The target is Group-specific protein from Bacillus.

Target sequence: MSKFNSDVQGVLQRILKEKQPELLWIVNCRDFSILEIETIHELRDILADELIEKGFDEQDNINDFGRDLEKLIDVFGDLLP

Starting minibinder sequence: MDKIKGSKNVAKHARDEGVFSEETYNELLAIINGAEKVEDISESEKRIILNAFIEARAPKFLFLFEVILQ

A model of the two together, with the target as the first chain:
């Protein structure tokens, strides 16, 4: 779909493979509008937990992984009513 | 991860992105630090205070603080 999706798709795949493999099919979804609201909330919770845990460096500054997670959180957040 | 540290990290990130002024950031830190030290405030009261502050100033980050404070 957009350049944004291809830039962070690998990050999403890694996280879901580790944390919730049942949602891995979403990585290849062409139309996120089909996702149930509950699934979107679960994705955003997983992504936010990863951001908090791994998205900051030793100086408490956001790192590249954290910036990728922030983009993903926003993508799925834009799908919510 | 420590919920307080997570809140401070996100607040610092919001300041670094220019969403928070330095004054707003310091106000938020004071609320976070005050809530940490005041033992008669319930967890739900802490969440209400922080969420109201963040919603008024940076709704973009509200979700992250909600997750941290769960």
């Amino acid at each position: 779909m957009s350049k944004f999706n291809s830039d962070v798709q690998g990050v999403l795949q890694r996280i879901l493979k580790e944390k919730q493999p049942e949602l891995l099919w979403i990585v290849n979804c062409r139309d996120f509008s089909i996702l149930e609201i509950e699934t979107i909330h679960e994705l955003r919770d997983i992504l936010a937990d990863e951001l908090i845990e791994k998205g900051f460096d030793e100086q408490d500054n956001i790192n590249d992984f954290g910036r990728d997670l922030e983009k993903l959180i926003d993508v799925f957040g834009d799908l919510l009513p | 991860m420590d919920k307080i540290k997570g809140s401070k990290n996100v607040a610092k990130h919001a300041r670094d992105e220019g969403v928070f002024s330095e004054e707003t950031y310091n106000e938020l830190l004071a609320i976070i630090n005050g809530a940490e030290k005041v033992e008669d405030i319930s967890e739900s009261e802490k969440r209400i205070i922080l969420n109201a502050f963040i919603e008024a100033r940076a709704p973009k980050f509200l979700f992250l603080f909600e997750v941290i404070l769960q």

All structures and binding effects described here are computed predictions, not measurements.

Changing the binder's histidine 13 to glutamine is predicted to diminish binding sharply. From helix 1, His13 rests against target Ile62 and Glu70 and hydrogen bonds to the latter. The mutant cannot be placed reliably on the target. Glutamine can also form hydrogen bonds, so the ring's shape may matter too. The starting sequence remains the working design.

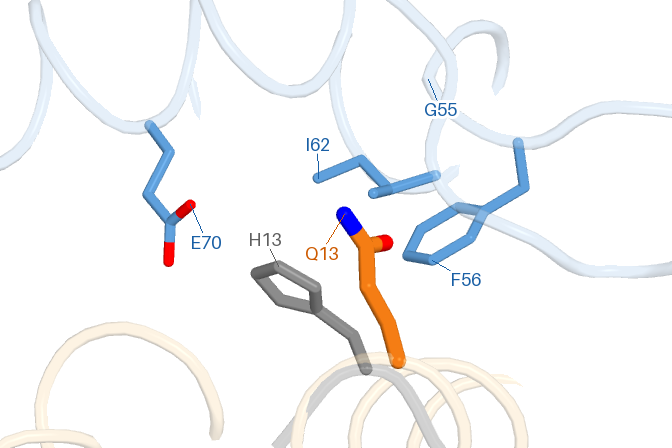
Histidine 13 (gray) to glutamine (orange), overlaid on the earlier design's pose, with target Gly55, Phe56, Ile62 and Glu70 in blue. In every panel, a dashed line is a polar contact in that particular model; a bond that most other predictions lack is treated as absent in the text.

In helix 4, isoleucine 68 to tryptophan leaves predicted binding about the same. Either side chain lies against target Ile52, and binder Val10 gains a contact with target Phe56. The larger hydrophobic surface brings no evident benefit, so Ile68 stays.

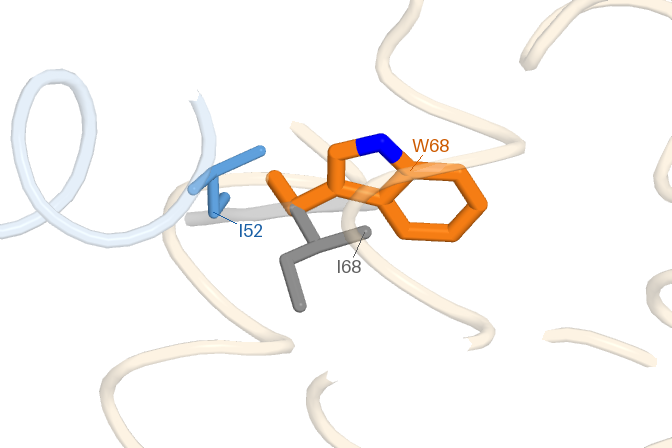
Isoleucine 68 to tryptophan, beside target Ile52.

Phenylalanine 61 to asparagine, also in helix 4, is predicted to boost binding. Phe61 only grazes target Glu70, and Asn61 has no lasting contact. The neighbouring binder Lys60, however, now meets Glu70 and forms a salt bridge with target Asp74, while binder Lys12 loses its hydrogen bond to the backbone of target Gln59. A small polar residue may suit this acidic patch better than a poorly buried ring. The mutant becomes the working design.

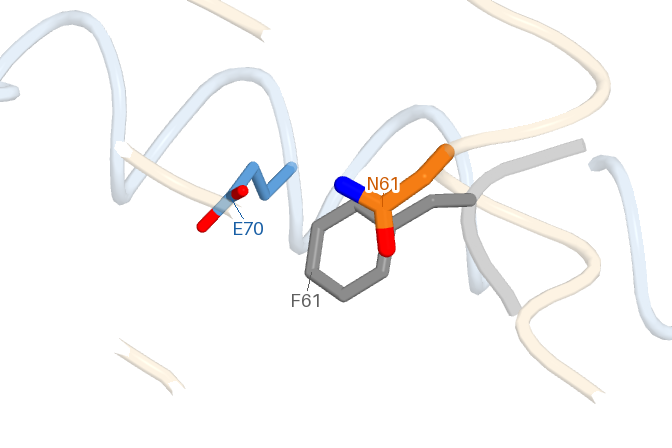
Phenylalanine 61 to asparagine, with target Glu70.

Predicted binding hardly moves with lysine 60 to asparagine. The shorter, neutral side chain gives up the contact with target Glu70 and the salt bridge to Asp74, which it now only brushes. That bridge apparently adds little, as is common for charge pairs exposed to water. Lys60 is retained.

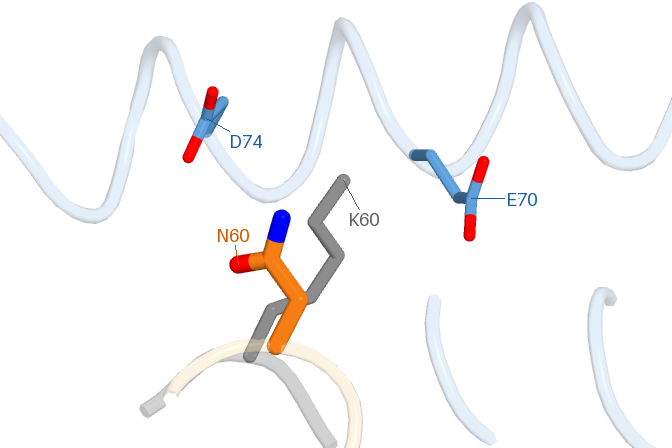
Lysine 60 to asparagine, with target Glu70 and Asp74.

The substitution of isoleucine 68 to leucine is predicted to boost binding. Leu68 keeps the contact with target Ile52, binder Met1 trades target Glu53 for Asp49, and binder Lys12 recovers its bond to the Gln59 backbone. The Lys60 bridge to target Asp74 disappears, as does the contact of binder Leu64 with target Leu51. Leucine branches farther from the backbone and favors helices more than isoleucine, which may help helix 4 settle. Leu68 joins Asn61 in the working design.

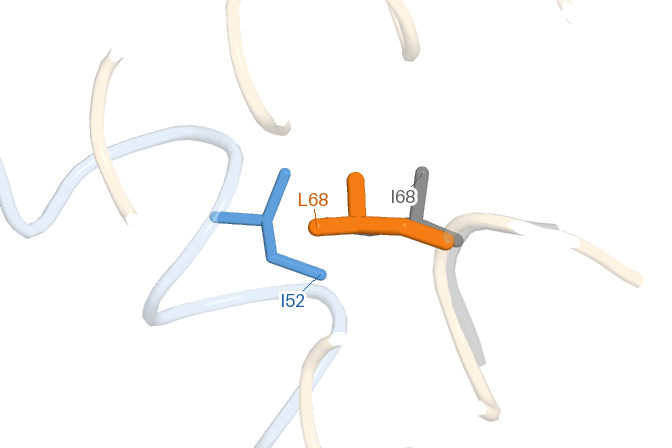
Isoleucine 68 to leucine, next to target Ile52.

Histidine 13 to tyrosine is predicted to diminish binding greatly. Where histidine touches target Ile62 and bonds to Glu70, tyrosine yields no dependable pose. An aromatic ring alone seems insufficient, perhaps because tyrosine's polar group reaches too far.

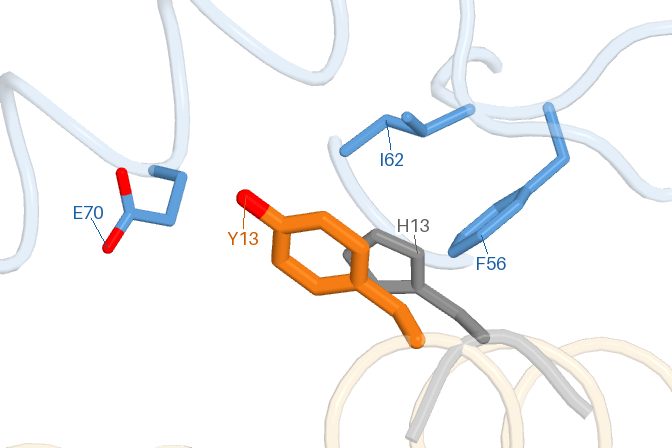
Histidine 13 to tyrosine, with target Phe56, Ile62 and Glu70.

Shortening leucine 64 to alanine in helix 4 is expected to diminish binding severely. Leu64 covers target Ala48, whereas Ala64 holds no stable contact and the binder shifts. Binder His13 picks up target Phe56, but Met1 leaves target Asp49, and Lys12 loses its hydrogen bonds to target Gln59 and Asn61. Opposite a residue as small as Ala48, the binder probably has to supply the bulk. Leu64 stays.

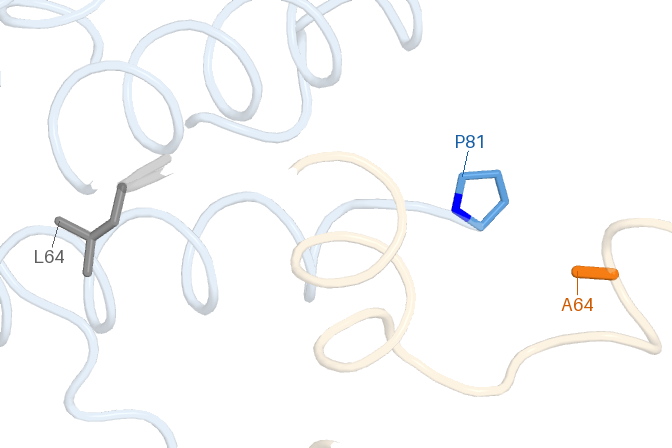
Leucine 64 to alanine, with the earlier binder overlaid on the mutant's pose and target Pro81 drawn.

With lysine 60 to tyrosine, predicted binding is strongly diminished. In the working design, Lys60 now lies against target Glu70 and forms a salt bridge with it. Tyr60 also lies there, makes a hydrogen bond instead and reaches target Ile73, while binder Leu64 regains target Leu51. These contacts do not explain the loss, and charge alone is a doubtful cause, since asparagine is tolerated in an earlier background. The substitution is dropped.

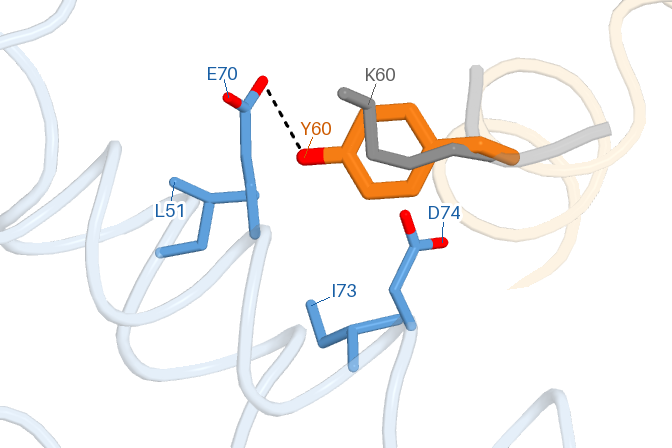
Lysine 60 to tyrosine, with target Leu51, Glu70, Ile73 and Asp74.

Phenylalanine 20 to isoleucine, in a binder loop, is predicted to boost binding greatly. Neither residue is in sustained contact with the target, yet binder Val10 now meets target Phe56 and binder Leu64 meets target Leu51. The effect is presumably indirect, possibly through internal packing that adjusts how helices 1 and 4 are presented. Ile20 enters the working design.

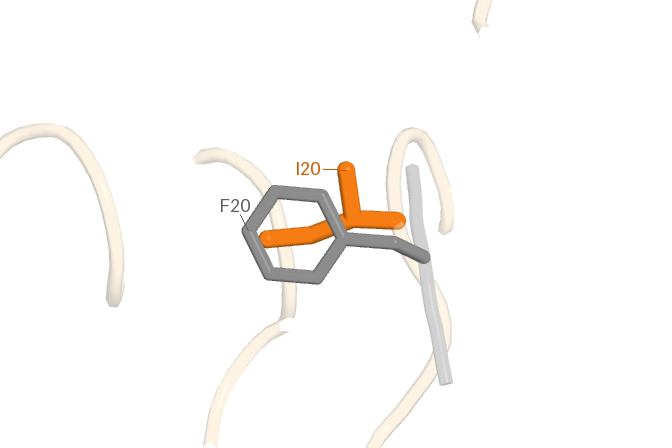
Phenylalanine 20 to isoleucine, with no target residue near enough to draw.

Asparagine 9 to leucine, in helix 1, makes little difference to predicted binding. Both residues sit against target Phe56 and Asp60. Binder Lys12 moves its hydrogen bond from the backbone of target Gln59 to that of Asp60 and leans on that residue, and binder His13 gains Phe56. Meanwhile binder Lys5 loses its salt bridge to Asp60, and Val10 leaves Phe56. The gains and losses may cancel, and Asn9 is kept.

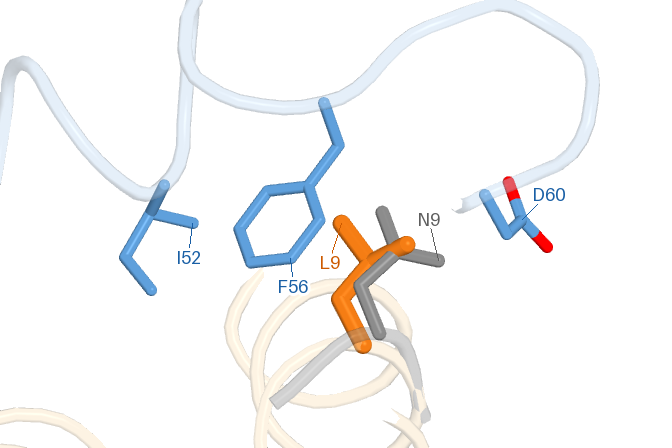
Asparagine 9 to leucine, with target Ile52, Phe56 and Asp60.

At the binder's N terminus, methionine 1 to arginine is predicted to diminish binding steeply. Met1 lies across target Asp49 and Ile52. Arg1 finds no steady partner despite the acidic surface, and the binder adopts a different pose. This suggests that the site needs nonpolar cover more than a complementary charge. The working design keeps Met1.

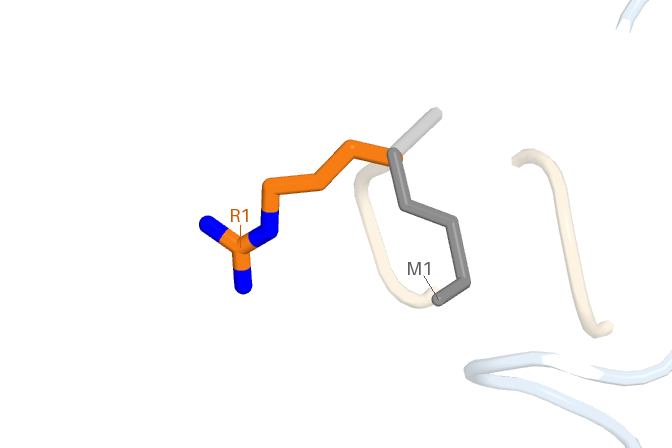
Methionine 1 to arginine, with the earlier binder overlaid on the mutant's pose and no target residue within drawing range.

Binding is predicted to be much diminished by glutamate 17 to lysine in helix 1. Glu17 sits close to target Glu70, so reversing its charge might seem to replace repulsion with attraction, but the mutant has no reliable placement. The contacts offer no explanation, although Glu17 could be supporting the binder's own structure. It stays in place.

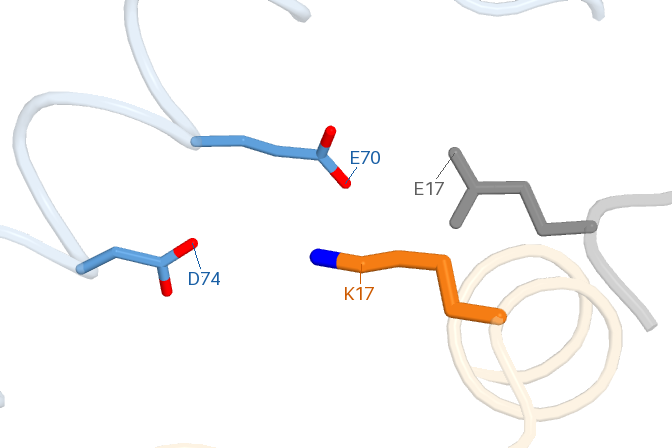
Glutamate 17 to lysine, with target Glu70 and Asp74.

Leucine 68 to phenylalanine is expected to diminish binding heavily. The ring still touches target Ile52, but binder Met1 loses both Ile52 and Asp49. Phenylalanine may disturb the way positions 1 and 68 share this patch. Size is unlikely to be the whole reason, given that tryptophan matches isoleucine earlier. The mutant is set aside.

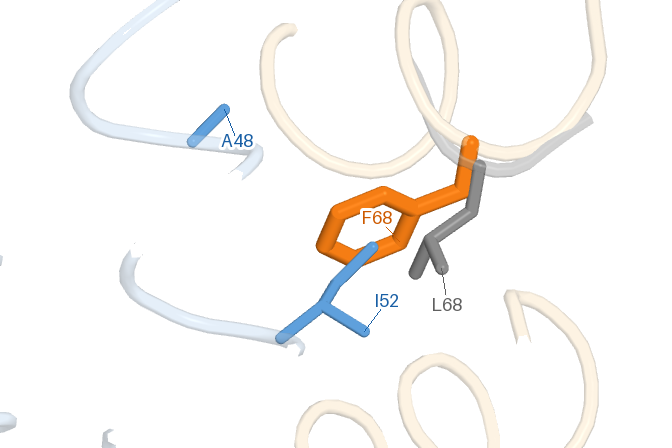
Leucine 68 to phenylalanine, with target Ala48 and Ile52.

Reverting leucine 68 to isoleucine is predicted to diminish binding by a wide margin. In this background Ile68 does not hold target Ile52, and the pose slides. Binder Met1 loses target Asp49 and Ile52, and Lys12 loses its bond to target Gln59. Helix 1 gains a hydrogen bond from Asn9 to target Asp60, along with contacts from Val10 to target Leu51 and His13 to target Phe56, but these do not compensate. Branching appears to matter even at equal size, and Leu68 remains.

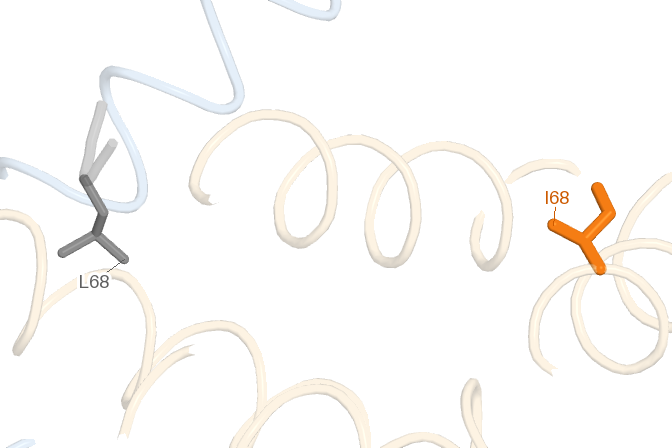
Leucine 68 to isoleucine, with the earlier binder overlaid on the mutant's pose and no target residue close enough to show.

For histidine 13 to leucine, the prediction is greatly diminished binding. No trustworthy pose emerges. Leucine could in principle cover target Ile62, but its side chain cannot hydrogen bond to Glu70, so hydrophobicity alone seems inadequate here. His13 is retained.

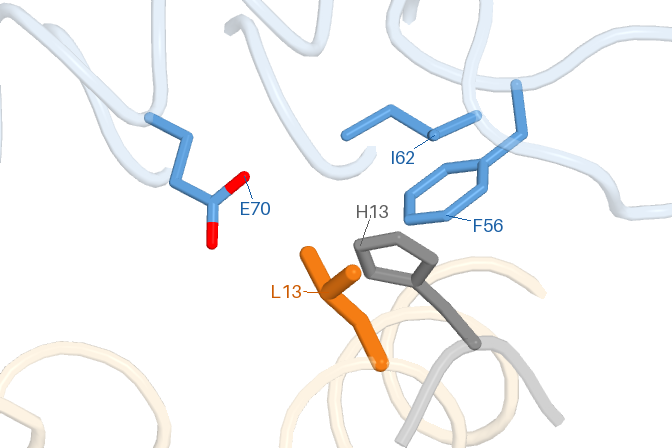
Histidine 13 to leucine, with target Phe56, Ile62 and Glu70.

Leucine 68 to lysine is predicted to diminish binding drastically. The contact with target Ile52 vanishes, Lys68 finds no lasting replacement, and the binder sits in a different pose. A charged side chain is probably a poor partner for this nonpolar spot. The working design is unchanged.

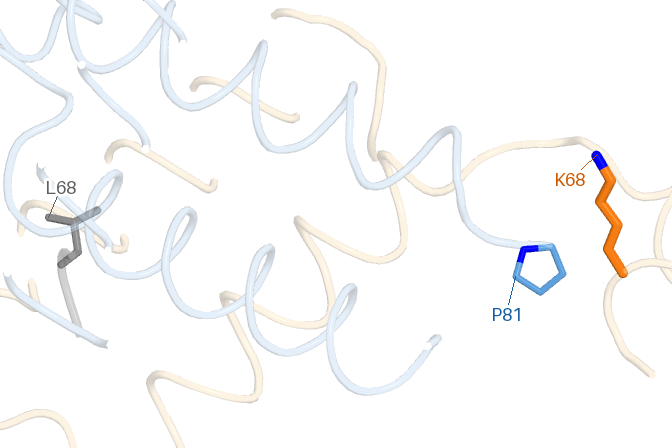
Leucine 68 to lysine, with the earlier binder overlaid on the mutant's pose and target Pro81 drawn.

Changing histidine 13 to valine sharply diminishes predicted binding. Val13 keeps neither the contact with target Ile62 nor the bond to Glu70. Elsewhere, binder Met1 leaves target Asp49, Val10 leaves target Phe56, and Lys60 loses its salt bridge to Glu70. Valine has no polar group and is probably too short for the site, so it is not carried forward.

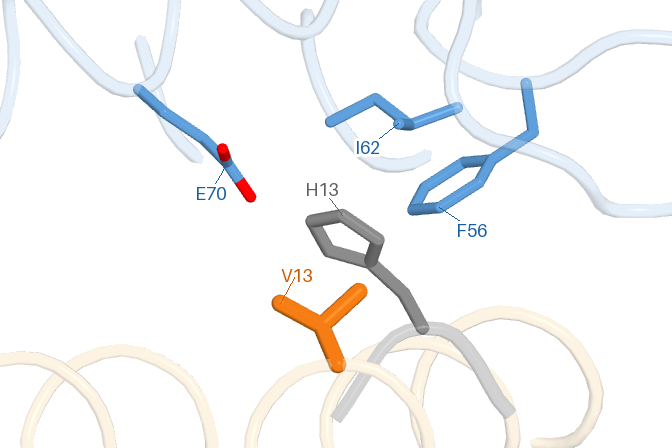
Histidine 13 to valine, with target Phe56, Ile62 and Glu70.

The best design in the series combines phenylalanine 20 to isoleucine, phenylalanine 61 to asparagine and isoleucine 68 to leucine. Its predicted binding is far better than that of the start, and its interface is modelled with confidence.

Final sequence: MDKIKGSKNVAKHARDEGVISEETYNELLAIINGAEKVEDISESEKRIILNAFIEARAPKNLFLFEVLLQ

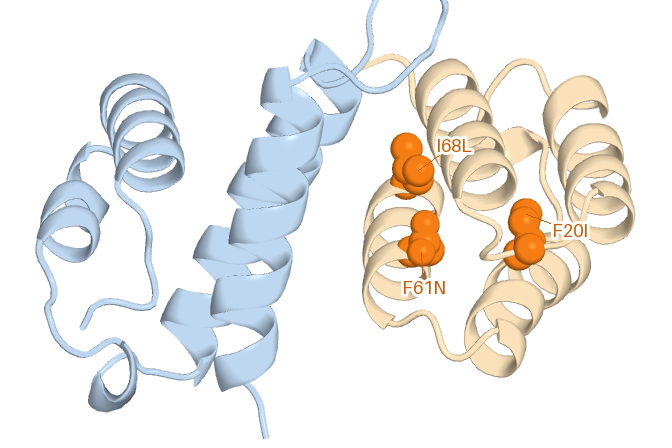
The whole final complex, with the target pale blue, the binder pale orange and the side chains that differ from the start as orange spheres.

Against this target, the predictions favor nonpolar side chains of the right shape over the helical patch of Ala48, Leu51 and Ile52. Binder Leu64 covers the first two, while Leu68 and Met1 share Ile52. Binder Phe63 (against target Arg44, Ala48 and Ile73) and Val67 (against Ala48) complete this face, though neither is varied. In helix 1, the predictions favor histidine at position 13, where it both touches target Ile62 and hydrogen bonds to Glu70. Binder Lys5, Asn9, Val10 and Lys12 engage the target loop from Phe56 to Asn61, and position 9 accepts leucine as well. Position 60 takes lysine or, in the background tested, asparagine. Isoleucine at 20 and asparagine at 61 are preferred to phenylalanine, even without steady target contacts of their own.

The predictions disfavor glutamine, tyrosine, leucine or valine at 13, alanine at 64, tyrosine at 60, a positive charge at 1 or 68, and phenylalanine or isoleucine in place of Leu68. They also disfavor lysine at 17, however attractive the nearby target Glu70 makes it look.